Designing a minibinder for an archaeal AbrB/MazE/SpoVT family protein

Our target is an archaeal protein with a DNA-binding domain of the AbrB/MazE/SpoVT family.

Here is the target sequence: MYFVERIQAQGPRQRKIAVPKKFWNEFPIGSYVKISLINEPDLFFVDRVQAQGKLQRRIPVPHKFWGEFPIGTFLKIEIMRRAP

The site combines an exposed strand edge, hydrophobic side chains beside it and a rim of charged residues. We approach it with a minibinder of 93 residues.

Here is the starting design: HESKNFRVVGSAPLDIGPEILLEAIFQVVEAKGVKVSEDMKKEMIDFADKFVEENEKSDDKVTTSLKVTLDGYPATLYVTKDGDEIESKLEVQ

A model of the two together, with the target as the first chain:
Amino acid sequence: MYFVERIQAQGPRQRKIAVPKKFWNEFPIGSYVKISLINEPDLFFVDRVQAQGKLQRRIPVPHKFWGEFPIGTFLKIEIMRRAP
Amino acid sequence: HESKNFRVVGSAPLDIGPEILLEAIFQVVEAKGVKVSEDMKKEMIDFADKFVEENEKSDDKVTTSLKVTLDGYPATLYVTKDGDEIESKLEVQ
Repeated sequence: MYFVERIQAQGPRQRKIAVPKKFWNEFPIGSYVKISLINEPDLFFVDRVQAQGKLQRRIPVPHKFWGEFPIGTFLKIEIMRRAP
Repeated sequence: HESKNFRVVGSAPLDIGPEILLEAIFQVVEAKGVKVSEDMKKEMIDFADKFVEENEKSDDKVTTSLKVTLDGYPATLYVTKDGDEIESKLEVQ
């Protein structure tokens, strides 16, 4: 199971990937996900789906990937381990 | 065997730990047609876990490596701990 989404700014010091509401059932909060470029599965990071208040879910983008993954870059987000 | 000549690089927060990160790497490696036995997965995970534990209190960026054979292909696992992040690279020849 995967979705494709772009990197967005979250203020001047953070970047995120929003989890679309239609994928919330398959990507519960606390799930481990693998994030890569659509065409480059050989370079990725792993993180957790986080709550952002009651109405949003996000995956943070590590600062070290900001050069590789500029704002507006489309990424593939794959489930690694679904949270219970 | 012919050589495969590829590498897979992954990164994660340290609190996720080496096991999940390496399982993601193994998935990519197996998708490229190189089998990773369960015993070899355990060996590489245990190696990475021990390295992270041994360097738990270090602020320095530290790197180690382990040479292995995967499905007959020579390979090298690299593990880097950098503050609260872990990175791993698996080069398969």

The binder's first strand pairs with the target's backbone at D42, F44 and V46, while its first helix lies across the target's Y32, F44 and M80. All structures and binding effects here are computed, and none has been tested at the bench. Each variant is built on the running best and compared with it, and every swap is in the binder.

We begin with L to F at position 21, where the helix leucine rests against the target's F44. What this swap is predicted to do to binding is weaken it severely. No reliable bound arrangement emerges, so we have no new contacts to inspect. Perhaps the rigid ring cannot fit where leucine does.

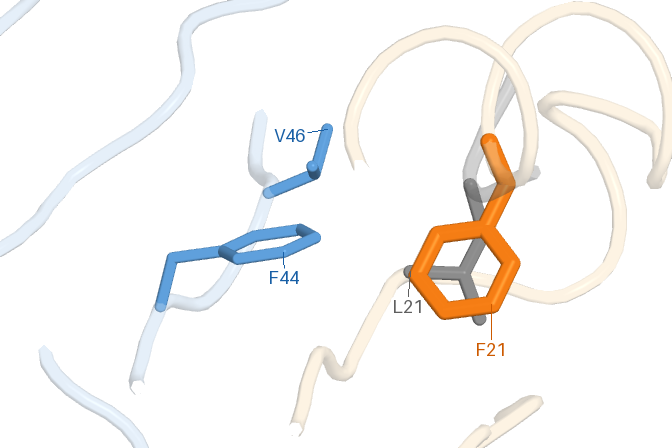
L to F at binder position 21, with the old side chain gray, the new one orange and the target's F44 and V46 blue. In every panel, a dashed line is a polar contact in that particular model; the discussion ignores those that don't recur across predictions.

Next comes S to T at position 11, on the first strand. Serine pairs through its backbone with the target's F44 and V46, hydrogen-bonds to K64 and touches F65. Following this swap, the modelled complex shows essentially unchanged binding. Threonine keeps those interactions and leans against K64, while the binder's E85 stops doing so. One extra methyl seems to add little.

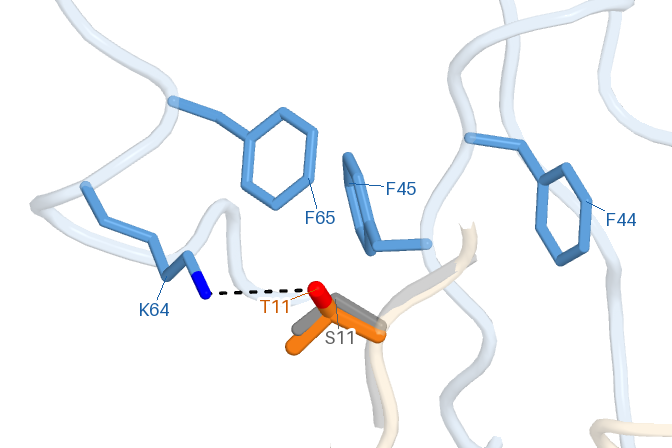
S to T at position 11, with the target's F44, F45, K64 and F65.

Consider R to K at position 7, a strand residue that only grazes the target's D42. The prediction is no real change in affinity. Lysine keeps both the charge and the marginal contact, so there is probably little at stake.

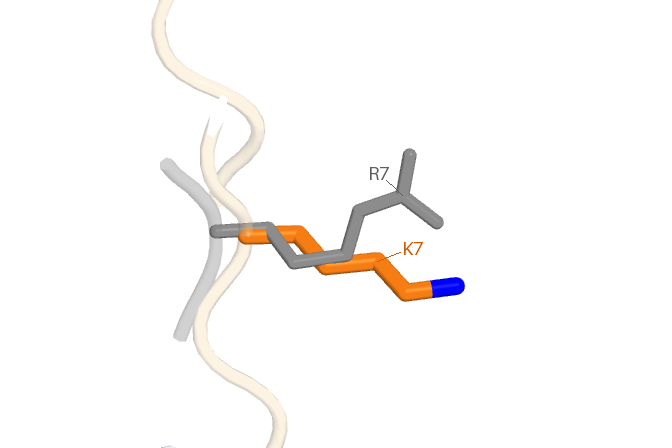
R to K at position 7, with no target residue close enough to draw.

Now we take two helix swaps together, Q to R at position 27 and V to N at position 28. Glutamine touches the target's M80, and valine merely brushes K34, P41, D42 and F44. The pair likely favors complex formation, and this variant becomes the running best. R27 keeps M80, forms a salt bridge with E78 and hydrogen-bonds to the backbone of I79. N28 hydrogen-bonds to K34 and the backbone of P41. Elsewhere, the binder's A24 gains contact with K34, and S11 loses its bond to K64. Matching polar partners along the rim plausibly helps, though we cannot credit either swap alone.

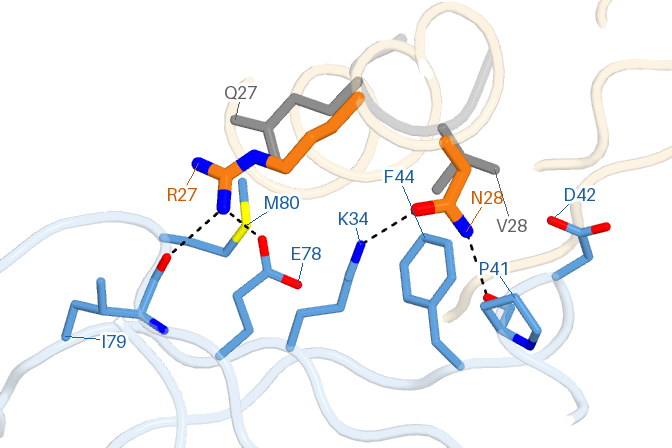
Q to R at position 27 and V to N at position 28, with the target's K34, P41, D42, F44, E78, I79 and M80.

We then combine S to E at position 11 with E to N at position 23. Serine now contributes just its backbone pairing, while the helix glutamate forms a salt bridge with the target's R81. This mutant should bind less avidly than the running best. E11 gains a salt bridge with K64 and contact with F65, but N23 gives up R81 and scarcely reaches M80. The lost bridge may matter, or a charge may sit poorly at position 11.

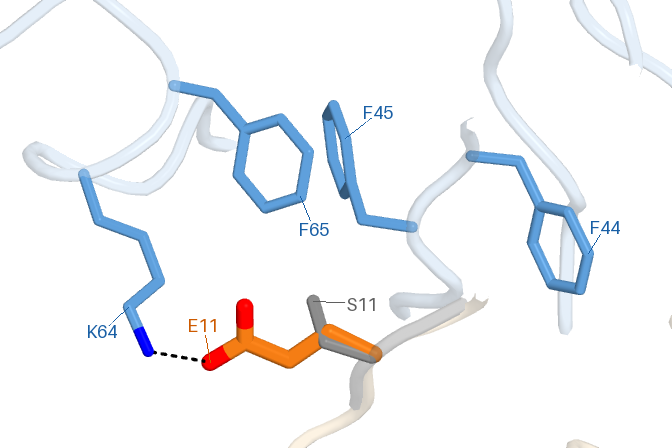
S to E at position 11, with the target's F44, F45, K64 and F65.

Take A to L at position 12, where the strand alanine touches the target's V46. The expected effect on binding is to leave it about as is. Leucine still touches V46, while the binder's I16 loses V46 and its I20 gains M80. Contacts seem to be redistributed without net benefit.

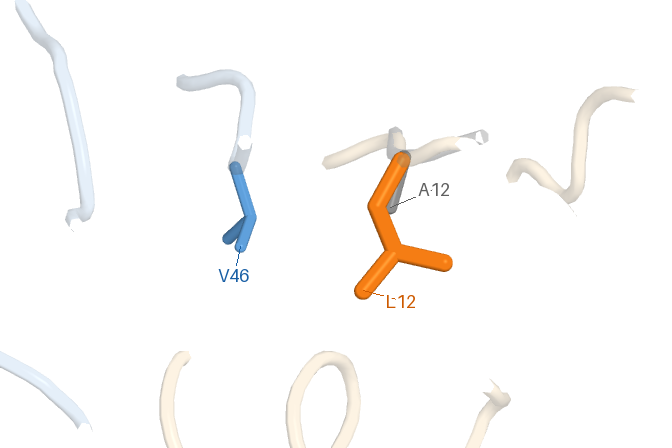
A to L at position 12, with the target's V46.

Another variant pairs D to F at position 15 with I to D at position 25. The loop aspartate forms a salt bridge with the target's R48, and the helix isoleucine lies against F44. Following these swaps, the modelled complex shows greatly impaired binding. F15 touches R48 without the charge pairing, D25 puts a carboxylate against F44, and the binder's I16 loses R48. Either mismatch could be costly, especially if the new charge is shielded from water.

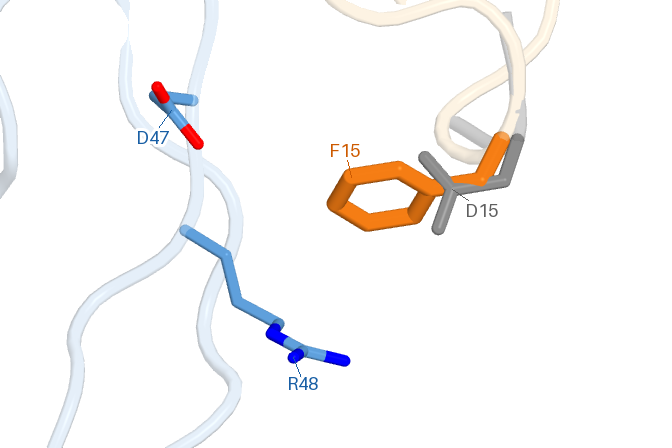
D to F at position 15, with the target's D47 and R48.

Now comes E to M at position 19, a helix glutamate that also forms a salt bridge with the target's R81. We get no appreciable change in predicted affinity. Methionine hardly reaches R81, so this bridge looks dispensable, perhaps because the binder's E23 already serves that arginine.

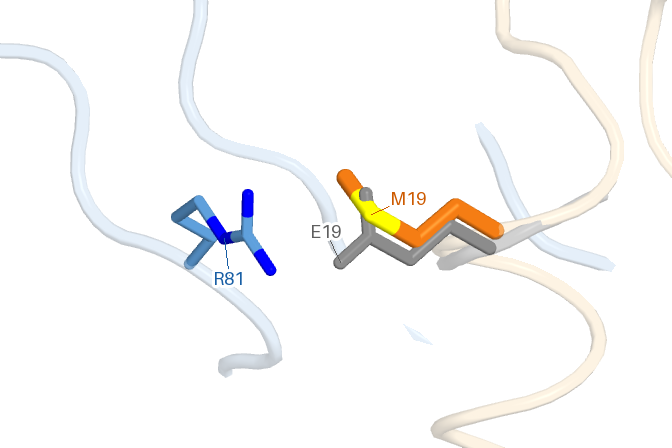
E to M at position 19, with the target's R81.

We return to the strand for S to M at position 11, where serine pairs with the backbone of the target's F44 and V46. This swap likely promotes complex formation, and we carry it forward. Methionine preserves the pairing and nestles among L43, F45, F65 and F69. The binder's D82 also gains a salt bridge with K64, and its E85 reaches F65. A long, flexible, nonpolar side chain apparently fills a hollow that serine and threonine are too short to occupy.

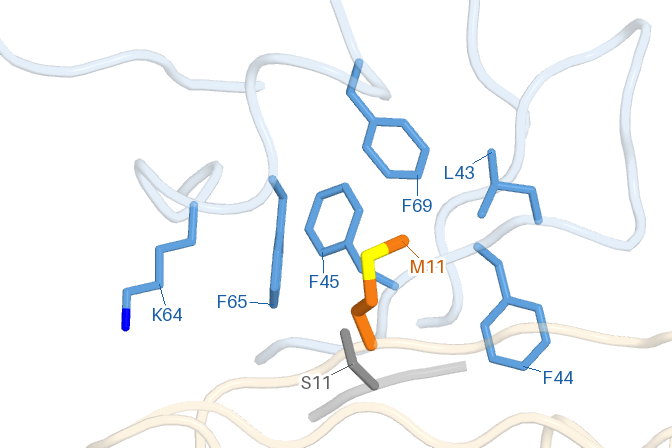
S to M at position 11, with the target's L43, F44, F45, K64, F65 and F69.

Next is D to N at position 84, a loop residue with no lasting target contact. The mutant should bind about as well as the running best. Asparagine finds no steady partner either, which may explain the indifference, although the binder's P13 picks up the target's F65.

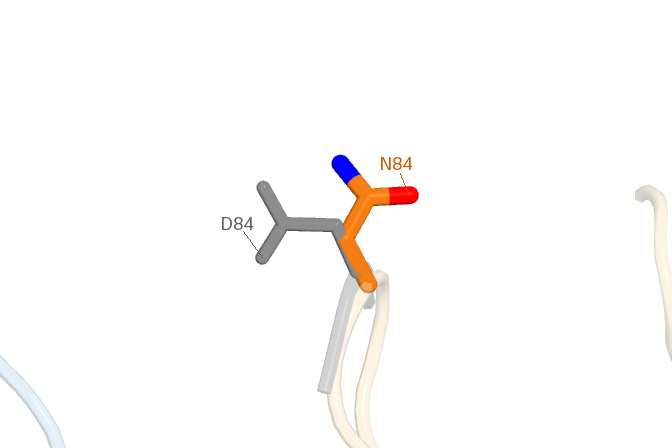
D to N at position 84, with no target residue close enough to draw.

Consider A to I at position 12 together with A to W at position 24. The strand alanine touches the target's V46, and the helix alanine sits against K34, F44 and M80. What the pair does to computed binding is weaken it sharply. I12 keeps V46 and W24 extends to E78 and I79, yet the binder's M11 loses L43 and F69, and its P13 loses D47. Added bulk at either position may push the strand out of its seat.

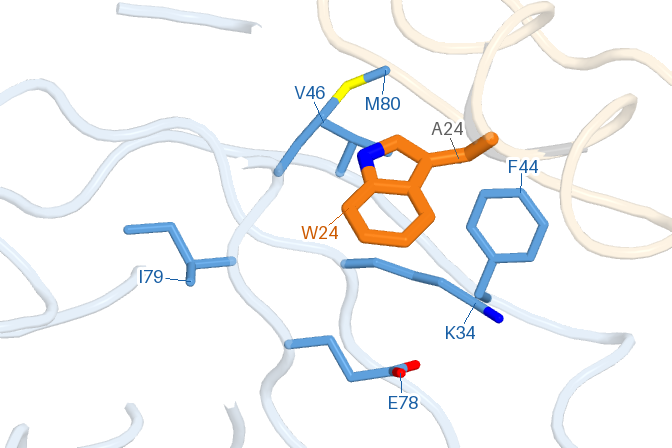
A to W at position 24, with the target's K34, F44, V46, E78, I79 and M80.

Then we have I to V at position 25, where isoleucine meets the target's F44. Following this swap, the complex shows much the same predicted binding. Valine maintains the contact, suggesting that a slightly smaller hydrophobic side chain suffices.

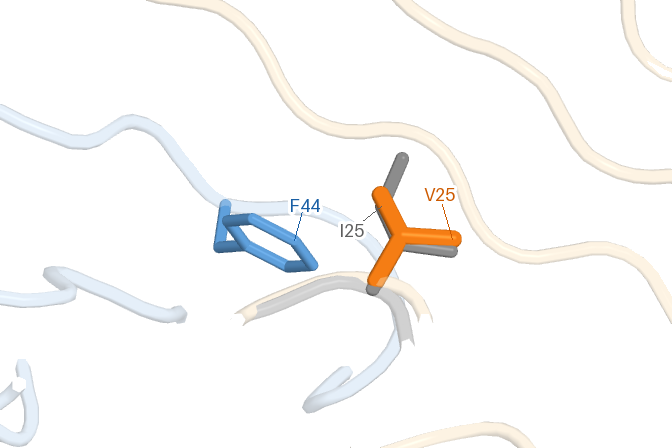
I to V at position 25, with the target's F44.

We revisit A to L at position 12, with alanine still touching the target's V46 but methionine now next door. The forecast is a large loss of affinity. Leucine keeps V46, and the binder's I16 loses it as before, but this time M11 also loses L43 and F69. The same swap was tolerated beside serine, so I infer that a bulky neighbor keeps methionine from settling into its hollow.

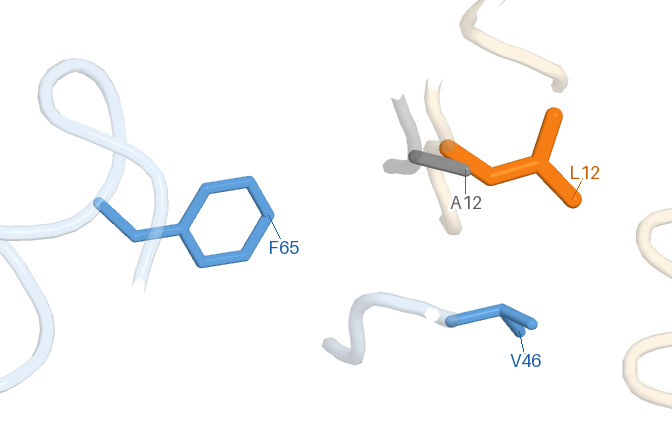
A to L at position 12, with the target's V46 and F65.

One step along is P to V at position 13, where proline touches the target's D47 and P62. This likely leaves complex formation largely unaffected. Valine retains only P62, while the binder's A12 loses V46 and its E85 loses F65. The contacts do not explain why those losses cost so little.

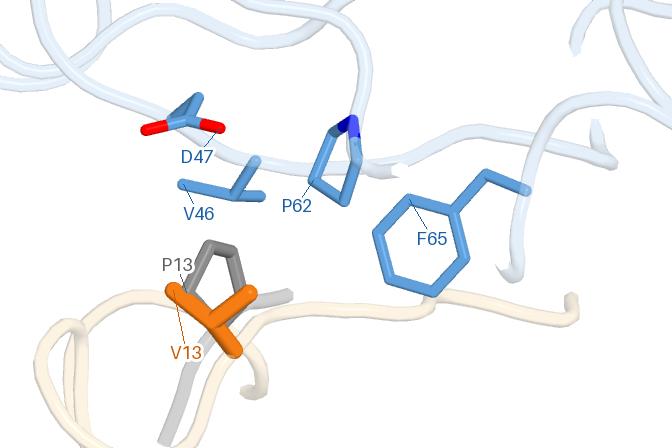
P to V at position 13, with the target's V46, D47, P62 and F65.

Now take M to W at position 11, with methionine lodged among the target's L43, F45, F65 and F69. This mutant should hold the target less tightly than the running best. Tryptophan keeps the backbone pairing, F45 and F65, but trades L43 and F69 for P62 and K64. The salt bridge from the binder's D82 to K64 also disappears. The broad ring probably cannot enter as deeply as methionine.

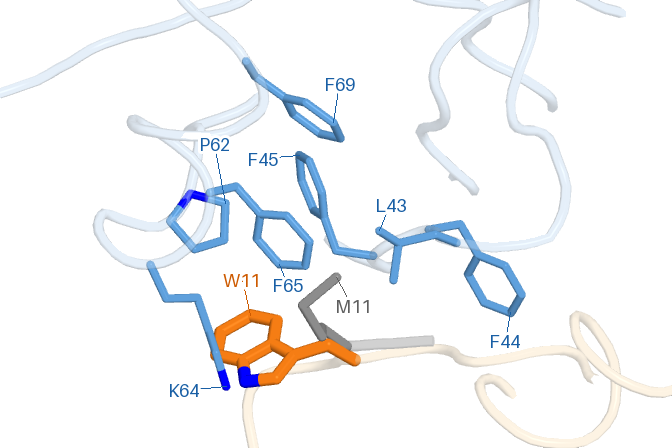
M to W at position 11, with the target's L43, F44, F45, P62, K64, F65 and F69.

We turn to E to A at position 85, on the fourth strand. Glutamate lies against the target's K64 and F65 and forms a salt bridge with K64. What this swap is predicted to do to binding is strengthen it, so we keep it. Alanine retains F65, the binder's D84 now bridges to K64, and its P13 gains F65. Trimming the glutamate may relieve crowding among acidic residues and let an aspartate take over.

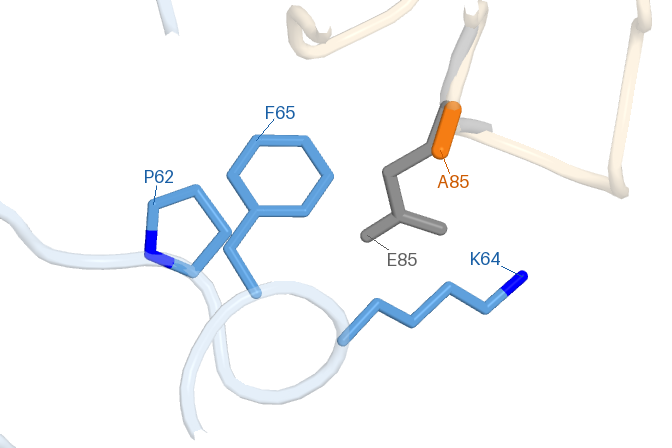
E to A at position 85, with the target's P62, K64 and F65.

That variant is the overall best, carrying M11, R27, N28 and A85. Its modelled interface is confident, and its predicted binding is far better than at the start.

Here is the final design: HESKNFRVVGMAPLDIGPEILLEAIFRNVEAKGVKVSEDMKKEMIDFADKFVEENEKSDDKVTTSLKVTLDGYPATLYVTKDGDAIESKLEVQ

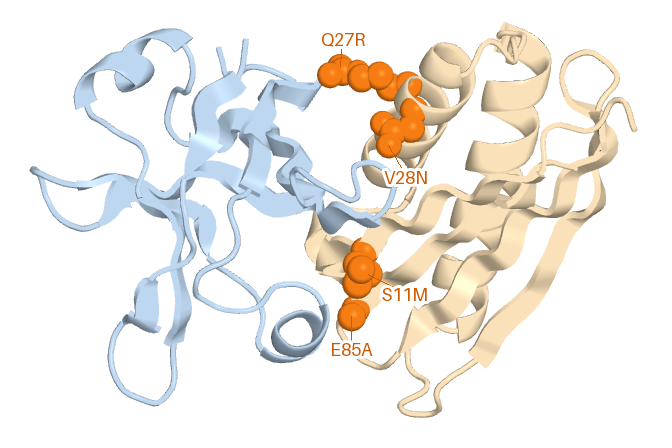
The final complex, with the target pale blue, the binder pale orange and side chains that differ from the start as orange spheres.

So what does this target want? The predictions favor a binder strand that pairs through positions 9 and 11 with the target's D42, F44 and V46. Position 11 does best with a flexible, nonpolar methionine reaching L43, F45, F65 and F69, and with a small alanine beside it at 12. Over the target's F44, the favored helix keeps leucine at 21, alanine at 24 and isoleucine or valine at 25.

Around the rim, the predictions favor arginine at 27 and asparagine at 28 as a pair, facing the target's E78 and K34. The best design also retains glutamate at 23 for R81, and alanine at 85 leaves K64 to the aspartates at 82 and 84. The models argue against phenylalanine at 21, tryptophan at 11 and leucine at 12 beside the methionine. Tryptophan at 24, aspartate at 25 and removing the acids at 15 or 23 also deserve caution, although each was tried only alongside another swap.